The target was a cupin domain-containing protein from Ruegeria haliotis.

Target sequence: MKQPQKLNPNGPAGALESITVVDPATVTDGKAVETGASYMGDDGDSLLVGIWDCTPYAEVFMAEAEGYPADEFCQVLQGSVTLTAADGTAQTFSAGDSYVLNKGWCGEFRVNEPFRKYYVMAA

Starting nanobody sequence: QVQLVESGGGLVQAGGSLRLSCAASGRTYYILITGWFRQAPGKERESVAAIGRRGSTTHYADSVKGRFTISRDNSKNTVYLQMNSLKPEDTAVYYCAAAFFFGSLSESNYDYWGQGTQVTVSS

Co-folded model of the target and the binder:
């Protein structure tokens, strides 16, 4: 049985590990250098919960690739991201903001500055 | 945004062995479960084996337990199915499938599917 885990915004023991979430084929600007930590996401877990930290870059989620892959809740810890829908409508979320992004969303995901978030992904 | 490619199928005599591979590419970090399914002619597709994201949890159909072993190599984004002591009733098209979220092991919970690889076991 898992015990309650405190989420540390700087990662377990104050450190994050190198990870690869971003598909380079979708990147349109910059280079995503990613670190993170996983708090939930093992077998039998109903959620993915963790930290994602990334350098400035942009990528596009296209309808041909079925858009964003999952429903996701995010809490921004550092920096900012701009989500620009296909119709050109843009929203920027900065440290202290929370947002949701739904499966199938199409548009640009642009990390404006060194960025960190808590995330929760569910079916 | 996730592609799965199976390999390693073929013709083998009863009692023999084959090793199937499922190579994943694209946005693979959030895949929680990868499984093998098979479909014999005129039959419904059935679950054979499944493995969790970290490789610590496995599930097998009763008909293959003790003969088949599922494993993974995360450095290659590849899941393997070692099939030993093969029987003519193991003849089928074998499919690799993956899901972002852990749910039931039924095929309706898998988001991504390979094209399949034929396994034929002759007596």
């Amino acid at each position: 049985m898992k015990q309650p885990q405190k989420l540390n915004p700087n990662g377990p023991a104050g450190a994050l590990e190198s990870i690869t979430v971003v598909d380079p084929a979708t990147v349109t600007d910059g280079k995503a250098v990613e670190t993170g930590a996983s708090y939930m996401g093992d077998d039998g877990d109903s959620l993915l919960v963790g930290i994602w930290d990334c350098t400035p870059y942009a990528e596009v989620f296209m309808a041909e690739a079925e858009g964003y892959p999952a429903d996701e809740f995010c809490q921004v810890l550092q920096g900012s991201v701009t989500l620009t829908a296909a119709d050109g409508t843009a929203q920027t979320f900065s440290a202290g903001d929370s947002y949701v992004l739904n499966k199938g969303w199409c548009g640009e995901f642009r990390v404006n500055e060194p960025f960190r978030k808590y995330y929760v992904m569910a079916a | 945004q996730v592609q799965l490619v199976e390999s390693g199928g073929g013709l083998v005599q009863a009692g023999g062995s084959l090793r199937l591979s499922c190579a994943a590419s694209g946005r693979t970090y959030y895949i929680l479960i990868t499984g093998w399914f098979r479909q014999a002619p005129g039959k419904e597709r059935e679950s054979v084996a499944a493995i969790g994201r970290r490789g610590s949890t496995t599930h097998y159909a009763d008909s293959v337990k003790g003969r088949f072993t599922i494993s993974r190599d995360n450095s290659k984004n590849t899941v393997y199915l070692q099939m030993n002591s093969l029987k003519p009733e193991d003849t089928a098209v074998y499919y690799c499938a993956a899901a972002f979220f852990f749910g039931s092991l039924s095929e309706s919970n898998y988001d991504y599917w390979g094209q399949g690889t034929q396994v034929t076991v002759s007596s």

All structures and all effects described here, favorable or otherwise, were computed rather than measured.

## Variant 1: Y29L + L32W

The predicted effect of Y29L + L32W, both in the binder's CDR1, was negative relative to the starting design. Tyr29 had rested against target Ile19 and Val21, and Leu32 against target Gly41 and Leu48. The variant could not be placed reliably, so lost aromatic surface at 29 and crowding at 32 were only possible explanations. The starting sequence remained the working design.

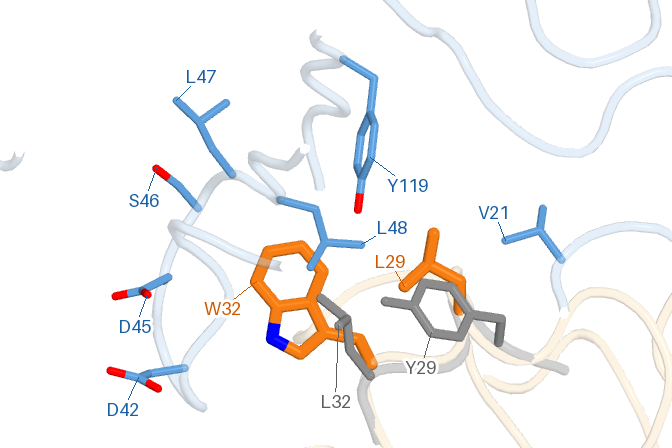
Y29L + L32W is shown near target Val21, Asp42, Leu48 and Tyr119, with old side chains gray, new ones orange and target residues blue. Only one of the repeated predictions is pictured each time, with dashes for its possible hydrogen bonds; some don't hold up in repeat predictions, and the text doesn't count them.

## Variant 2: G26D + Y30T

G26D + Y30T in CDR1 had a strongly negative predicted effect and was dropped. Gly26 had grazed target Asp23, while Tyr30 had covered target Val21, Leu48, Tyr119 and Met121. No dependable complex emerged. Threonine may have been too small for that hydrophobic patch, or the new aspartate may have repelled target Asp23.

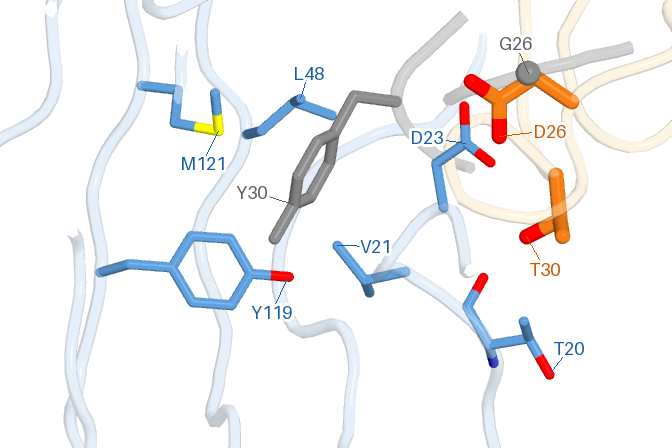
G26D + Y30T is overlaid on the earlier pose beside target Val21, Asp23, Leu48, Tyr119 and Met121.

## Variant 3: G52Y

For the single CDR2 replacement G52Y, the predicted effect was strongly negative. The Gly52 backbone had hydrogen-bonded to target Asp43, and with tyrosine the binding orientation became uncertain. A bulky ring probably disturbed the loop's fit around that aspartate. Glycine was retained.

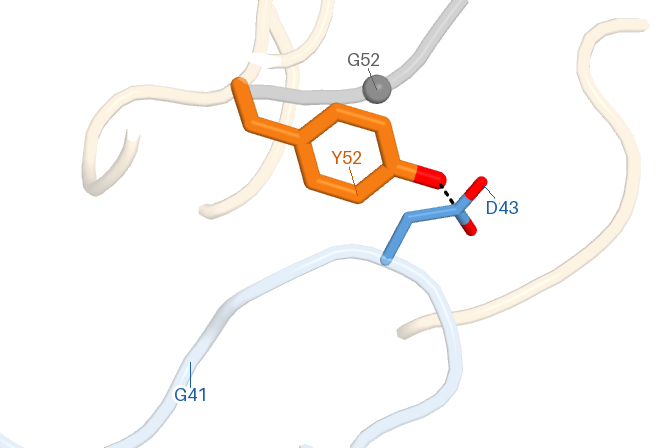
G52Y is shown with target Gly41 and Asp43.

## Variant 4: R27Q + L32A + R53K

R27Q + L32A + R53K produced a large negative predicted effect and was not kept. Arg27 had formed a salt bridge with target Glu59 and lain against target Phe61 and Pro69. Leu32 had met target Gly41 and Leu48, and the Arg53 backbone had bonded to target Asp43. Losing the salt bridge was a plausible cause, but the replacements were not separated and no reliable pose resulted.

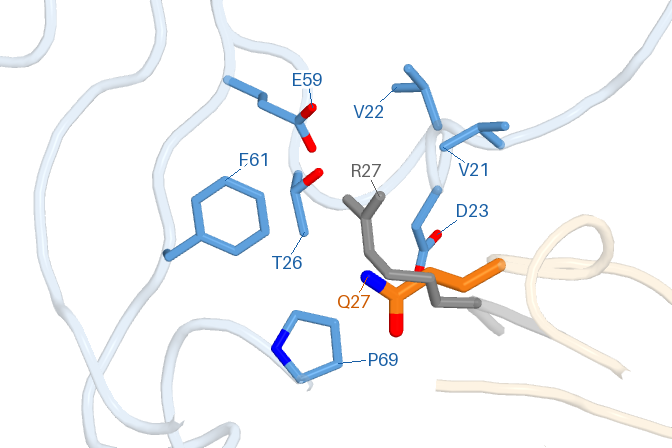
R27Q appears near target Asp23, Glu59, Phe61 and Pro69.

## Variant 5: L32R + R54K + T57H

The predicted effect of L32R + R54K + T57H was positive. In CDR1, Arg32 gave up packing against target Gly41 but still met target Leu48, presumably through its aliphatic stem. In CDR2, Lys54 preserved the salt bridge to target Asp42 and added packing and a backbone hydrogen bond to target Asp43. His57 lost threonine's side-chain bond to that aspartate but kept the backbone bond.

Elsewhere in the binder, Gly55 gained a backbone bond to target Asp43, Phe101 reached target Leu48, and Gln1 lost its bond to target Ala65. A closer fit around target Asp43 may have explained the gain. All three replacements entered the working design.

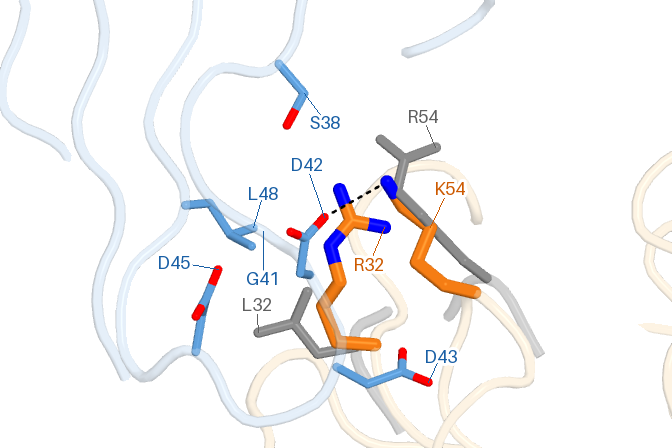
L32R + R54K is shown with target Gly41, Asp42, Asp43 and Leu48.

## Variant 6: Y29N + S56D + Y112F

With Y29N + S56D + Y112F, spanning all three CDRs, the predicted effect was strongly negative. Tyr29 had contacted target Ile19 and Val21, Ser56 had hydrogen-bonded to target Asp43, and Tyr112 had brushed target Pro69. The variant lacked a trustworthy pose and was discarded. Asparagine offered little hydrophobic surface, and Asp56 may have set like charges side by side.

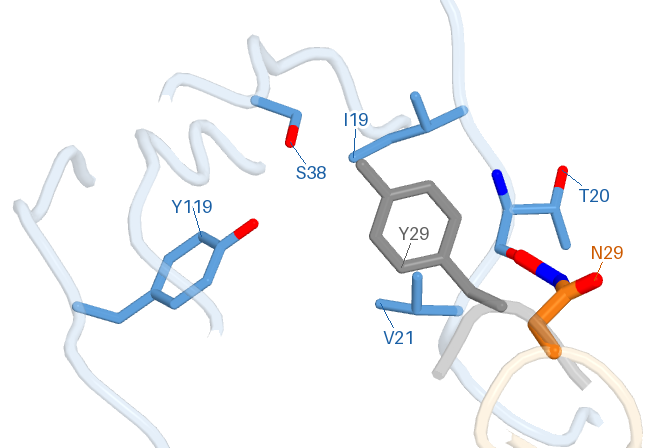
Y29N is drawn beside target Ile19, Thr20 and Val21.

## Variant 7: G26A + F101W + D111T

G26A + F101W + D111T was set aside after a strongly negative predicted effect. Phe101 in CDR3 had nestled among target Leu48, Ala70, Met121, Ala122 and Ala123, whereas Gly26 and Asp111 had only skimmed target Asp23 and Lys103, respectively. Tryptophan may have been too large, although the complex was too uncertain to show this.

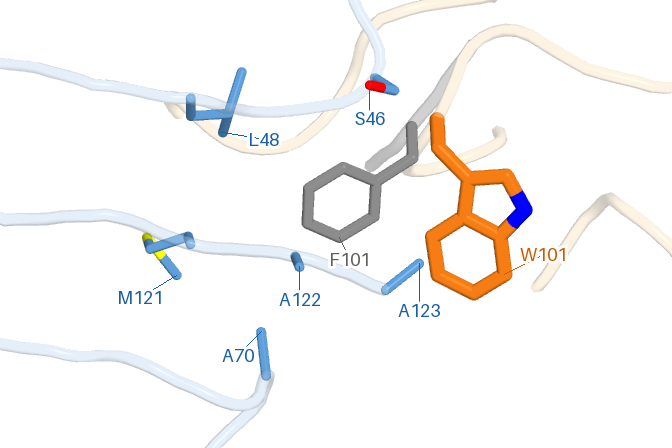
F101W is superimposed on the earlier pose near target Leu48, Ala70, Met121 and Ala123.

## Variant 8: Y30W + Y112N

Y30W + Y112N had a negative predicted effect. Trp30 stayed on target Val21 and Met121 but exchanged target Leu48 for Pro69, and Asn112 made no persistent contact. Binder Arg27 gained contacts with target Val21 and Val22, while binder Lys54 stopped packing against target Asp43. The larger ring seemed to shift the fit unfavorably, and neither replacement was kept.

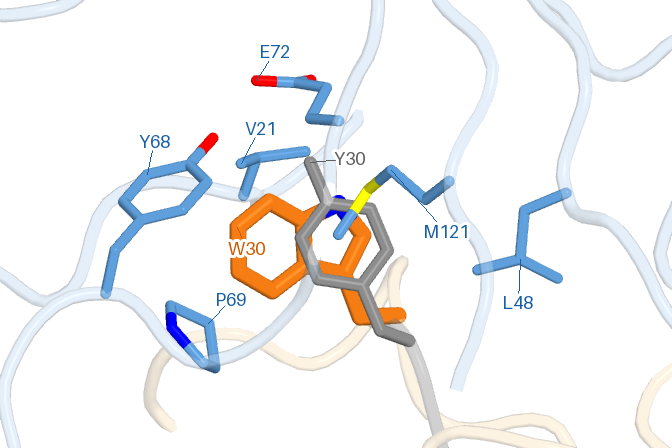
Y30W is shown among target Val21, Leu48, Pro69 and Met121.

## Variant 9: Y30D + R32K

The CDR1 pair Y30D + R32K gave a large negative predicted effect, leaving the working design unchanged. Both original residues had touched target Leu48, with Tyr30 also covering target Val21 and Met121. No convincing binding mode remained. Placing a carboxylate on this nonpolar surface was a likelier cause than exchanging one basic residue for another.

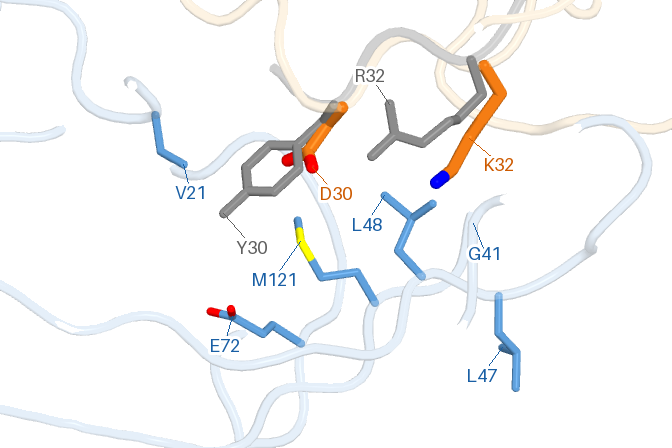
Y30D + R32K is laid over the earlier pose with target Val21, Gly41, Leu48 and Met121.

## Variant 10: R27E + F100L

For R27E + F100L, the predicted effect was strongly negative, and the pair was dropped. Arg27 had paired with target Glu59 and touched target Phe61, while Phe100 had leaned on target Pro69. The new contacts could not be determined. Charge reversal probably turned attraction into repulsion, and losing the ring against proline may have contributed.

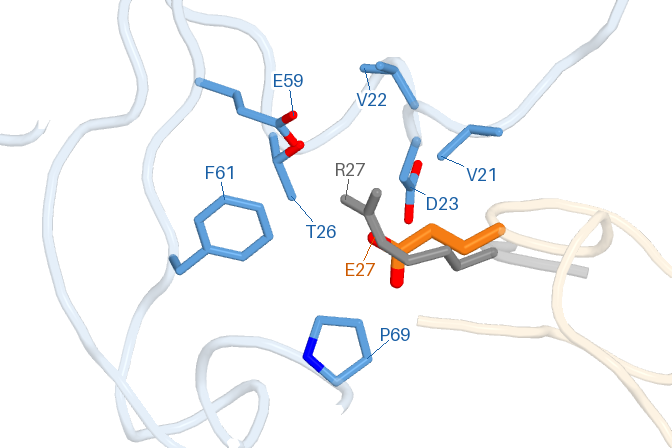
R27E is drawn with target Asp23, Glu59 and Phe61.

## Variant 11: Y30F + R53K

Y30F + R53K had a positive predicted effect, and both replacements joined the working design. Phe30 retained target Val21, Leu48 and Met121 and regained target Tyr119. Lys53 kept the backbone bond to target Asp43, and neighboring Lys54 added packing against target Asp42. Removing the hydroxyl may have seated the ring better, though its contribution was not isolated.

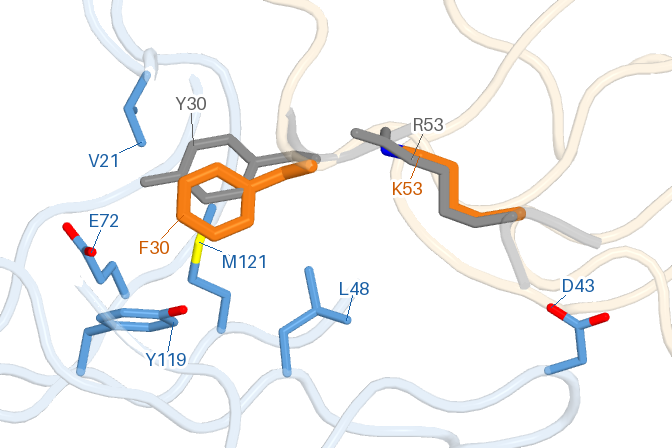
Y30F + R53K appears with target Val21, Asp43, Leu48, Tyr119 and Met121.

## Variant 12: G26R + F100M

The predicted effect of G26R + F100M was strongly negative. Gly26 had lain at the edge of target Asp23, and Phe100 against target Pro69. The variant had no well-defined placement and was not retained. CDR1 may have needed glycine's flexibility, or methionine may have matched proline less well than a flat ring did.

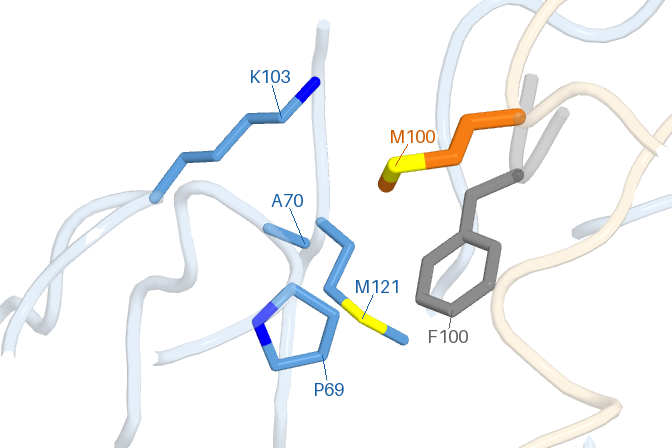
F100M is shown near target Pro69, Ala70 and Lys103.

## Variant 13: Y29F + G55E

Y29F + G55E yielded a large negative predicted effect and was discarded. Phe29 held target Val21 but lost target Ile19, and Glu55 lacked glycine's backbone bond to target Asp43. Binder Lys54 also lost its backbone bond there, and Phe30 left target Leu48 and Tyr119. New contacts from binder Arg27 and His57 apparently did not offset the loosening of both loops.

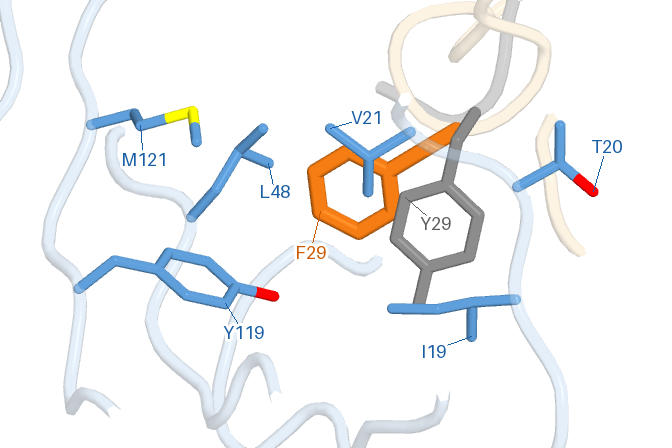
Y29F is drawn near target Ile19, Val21, Leu48 and Tyr119.

## Variant 14: G52R + S56H

In CDR2, G52R + S56H had a negative predicted effect and was not adopted. Arg52 formed a salt bridge with target Asp43, and binder Phe101 gained target Ser46 and Leu47. However, His56 lost serine's hydrogen bonds to that aspartate, and Lys53 and Lys54 lost their backbone bonds to it. The new charge pair appeared to be worth less than this network.

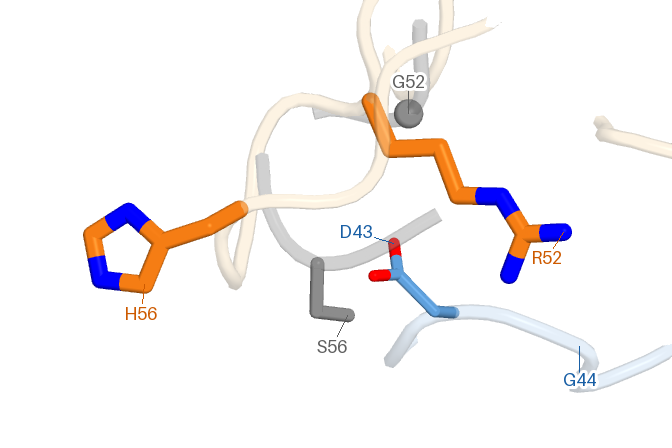
G52R + S56H is shown beside target Asp43 and Gly44.

## Variant 15: F100H + F101V

For F100H + F101V in CDR3, the predicted effect was positive, and both were carried forward. His100 kept a ring against target Pro69. Val101 retained only target Ala123 from phenylalanine's broad footprint, and binder Arg32 now reached that alanine too. The smaller residue may have made room for arginine, but the contacts did not clearly explain the gain.

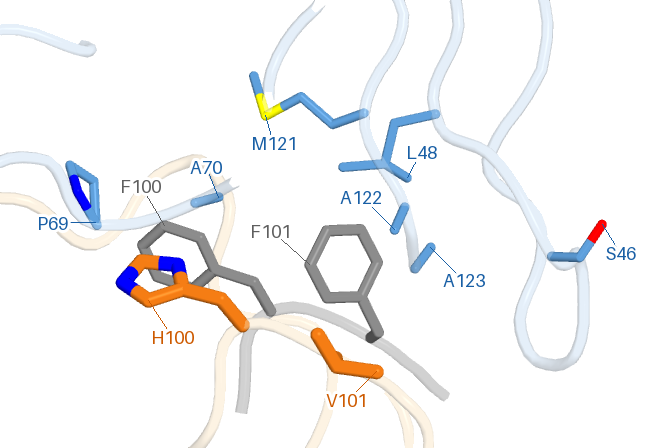
F100H + F101V appears with target Leu48, Pro69, Met121 and Ala123.

## Variant 16: F102G

The CDR3 replacement F102G had a positive predicted effect and was kept. Phe102 had pressed against target Asp43 and Gly44, whereas Gly102 only grazed target Ala123. Added contact could not account for the result. Removing a hydrophobic ring from beside an acidic loop, or freeing the CDR3 backbone, may have helped.

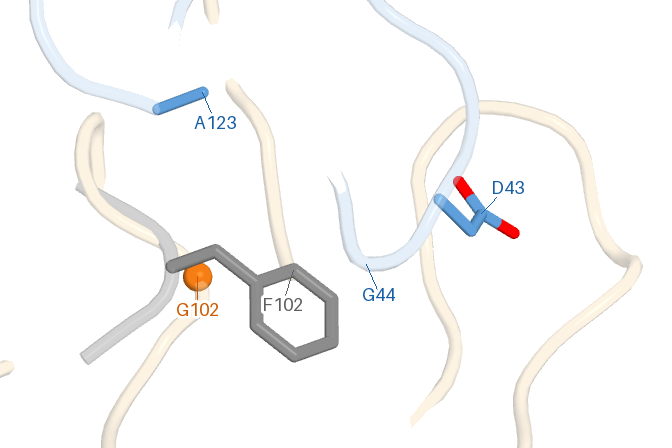
F102G is shown with target Asp43, Gly44 and Ala123.

## Final design and target preferences

Variant 16 was the best design, carrying Y30F + L32R + R53K + R54K + T57H + F100H + F101V + F102G. Their combined predicted effect relative to the start was strongly positive, and the interface was modelled with confidence.

Final sequence: QVQLVESGGGLVQAGGSLRLSCAASGRTYFIRITGWFRQAPGKERESVAAIGKKGSHTHYADSVKGRFTISRDNSKNTVYLQMNSLKPEDTAVYYCAAAHVGGSLSESNYDYWGQGTQVTVSS

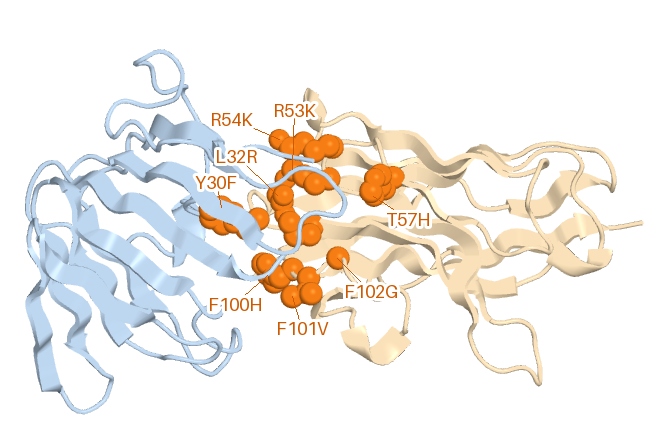
The final complex is shown with the target pale blue, the binder pale orange and side chains that differ from the start as orange spheres.

The predictions favored a CDR1 that covered the target's hydrophobic surface, with Tyr29 on target Ile19, Thr20 and Val21, and Phe30 on target Val21, Leu48, Tyr119 and Met121. Arginines flanked these rings: Arg27 paired with target Glu59, while Arg32 lay against target Leu48 and Ala123 and bonded to the backbone of target Gly41.

In CDR2, they favored backbone hydrogen bonds from binder residues 53 to 57 around target Asp43, supported by the Ser56 hydroxyl, with glycines at 52 and 55 and lysines at 53 and 54. CDR3 fared best with a ring at 100 against target Pro69, small residues at 101 and 102, and Asp111 paired with target Lys103.

The predictions disfavored bulk at binder position 52. Variants that replaced Gly26 or Tyr29, put tryptophan at 30, 32 or 101, put a small polar or acidic residue at 30, or added acids at 27, 55 or 56 also fared worse, although each of those replacements was tested only in combination.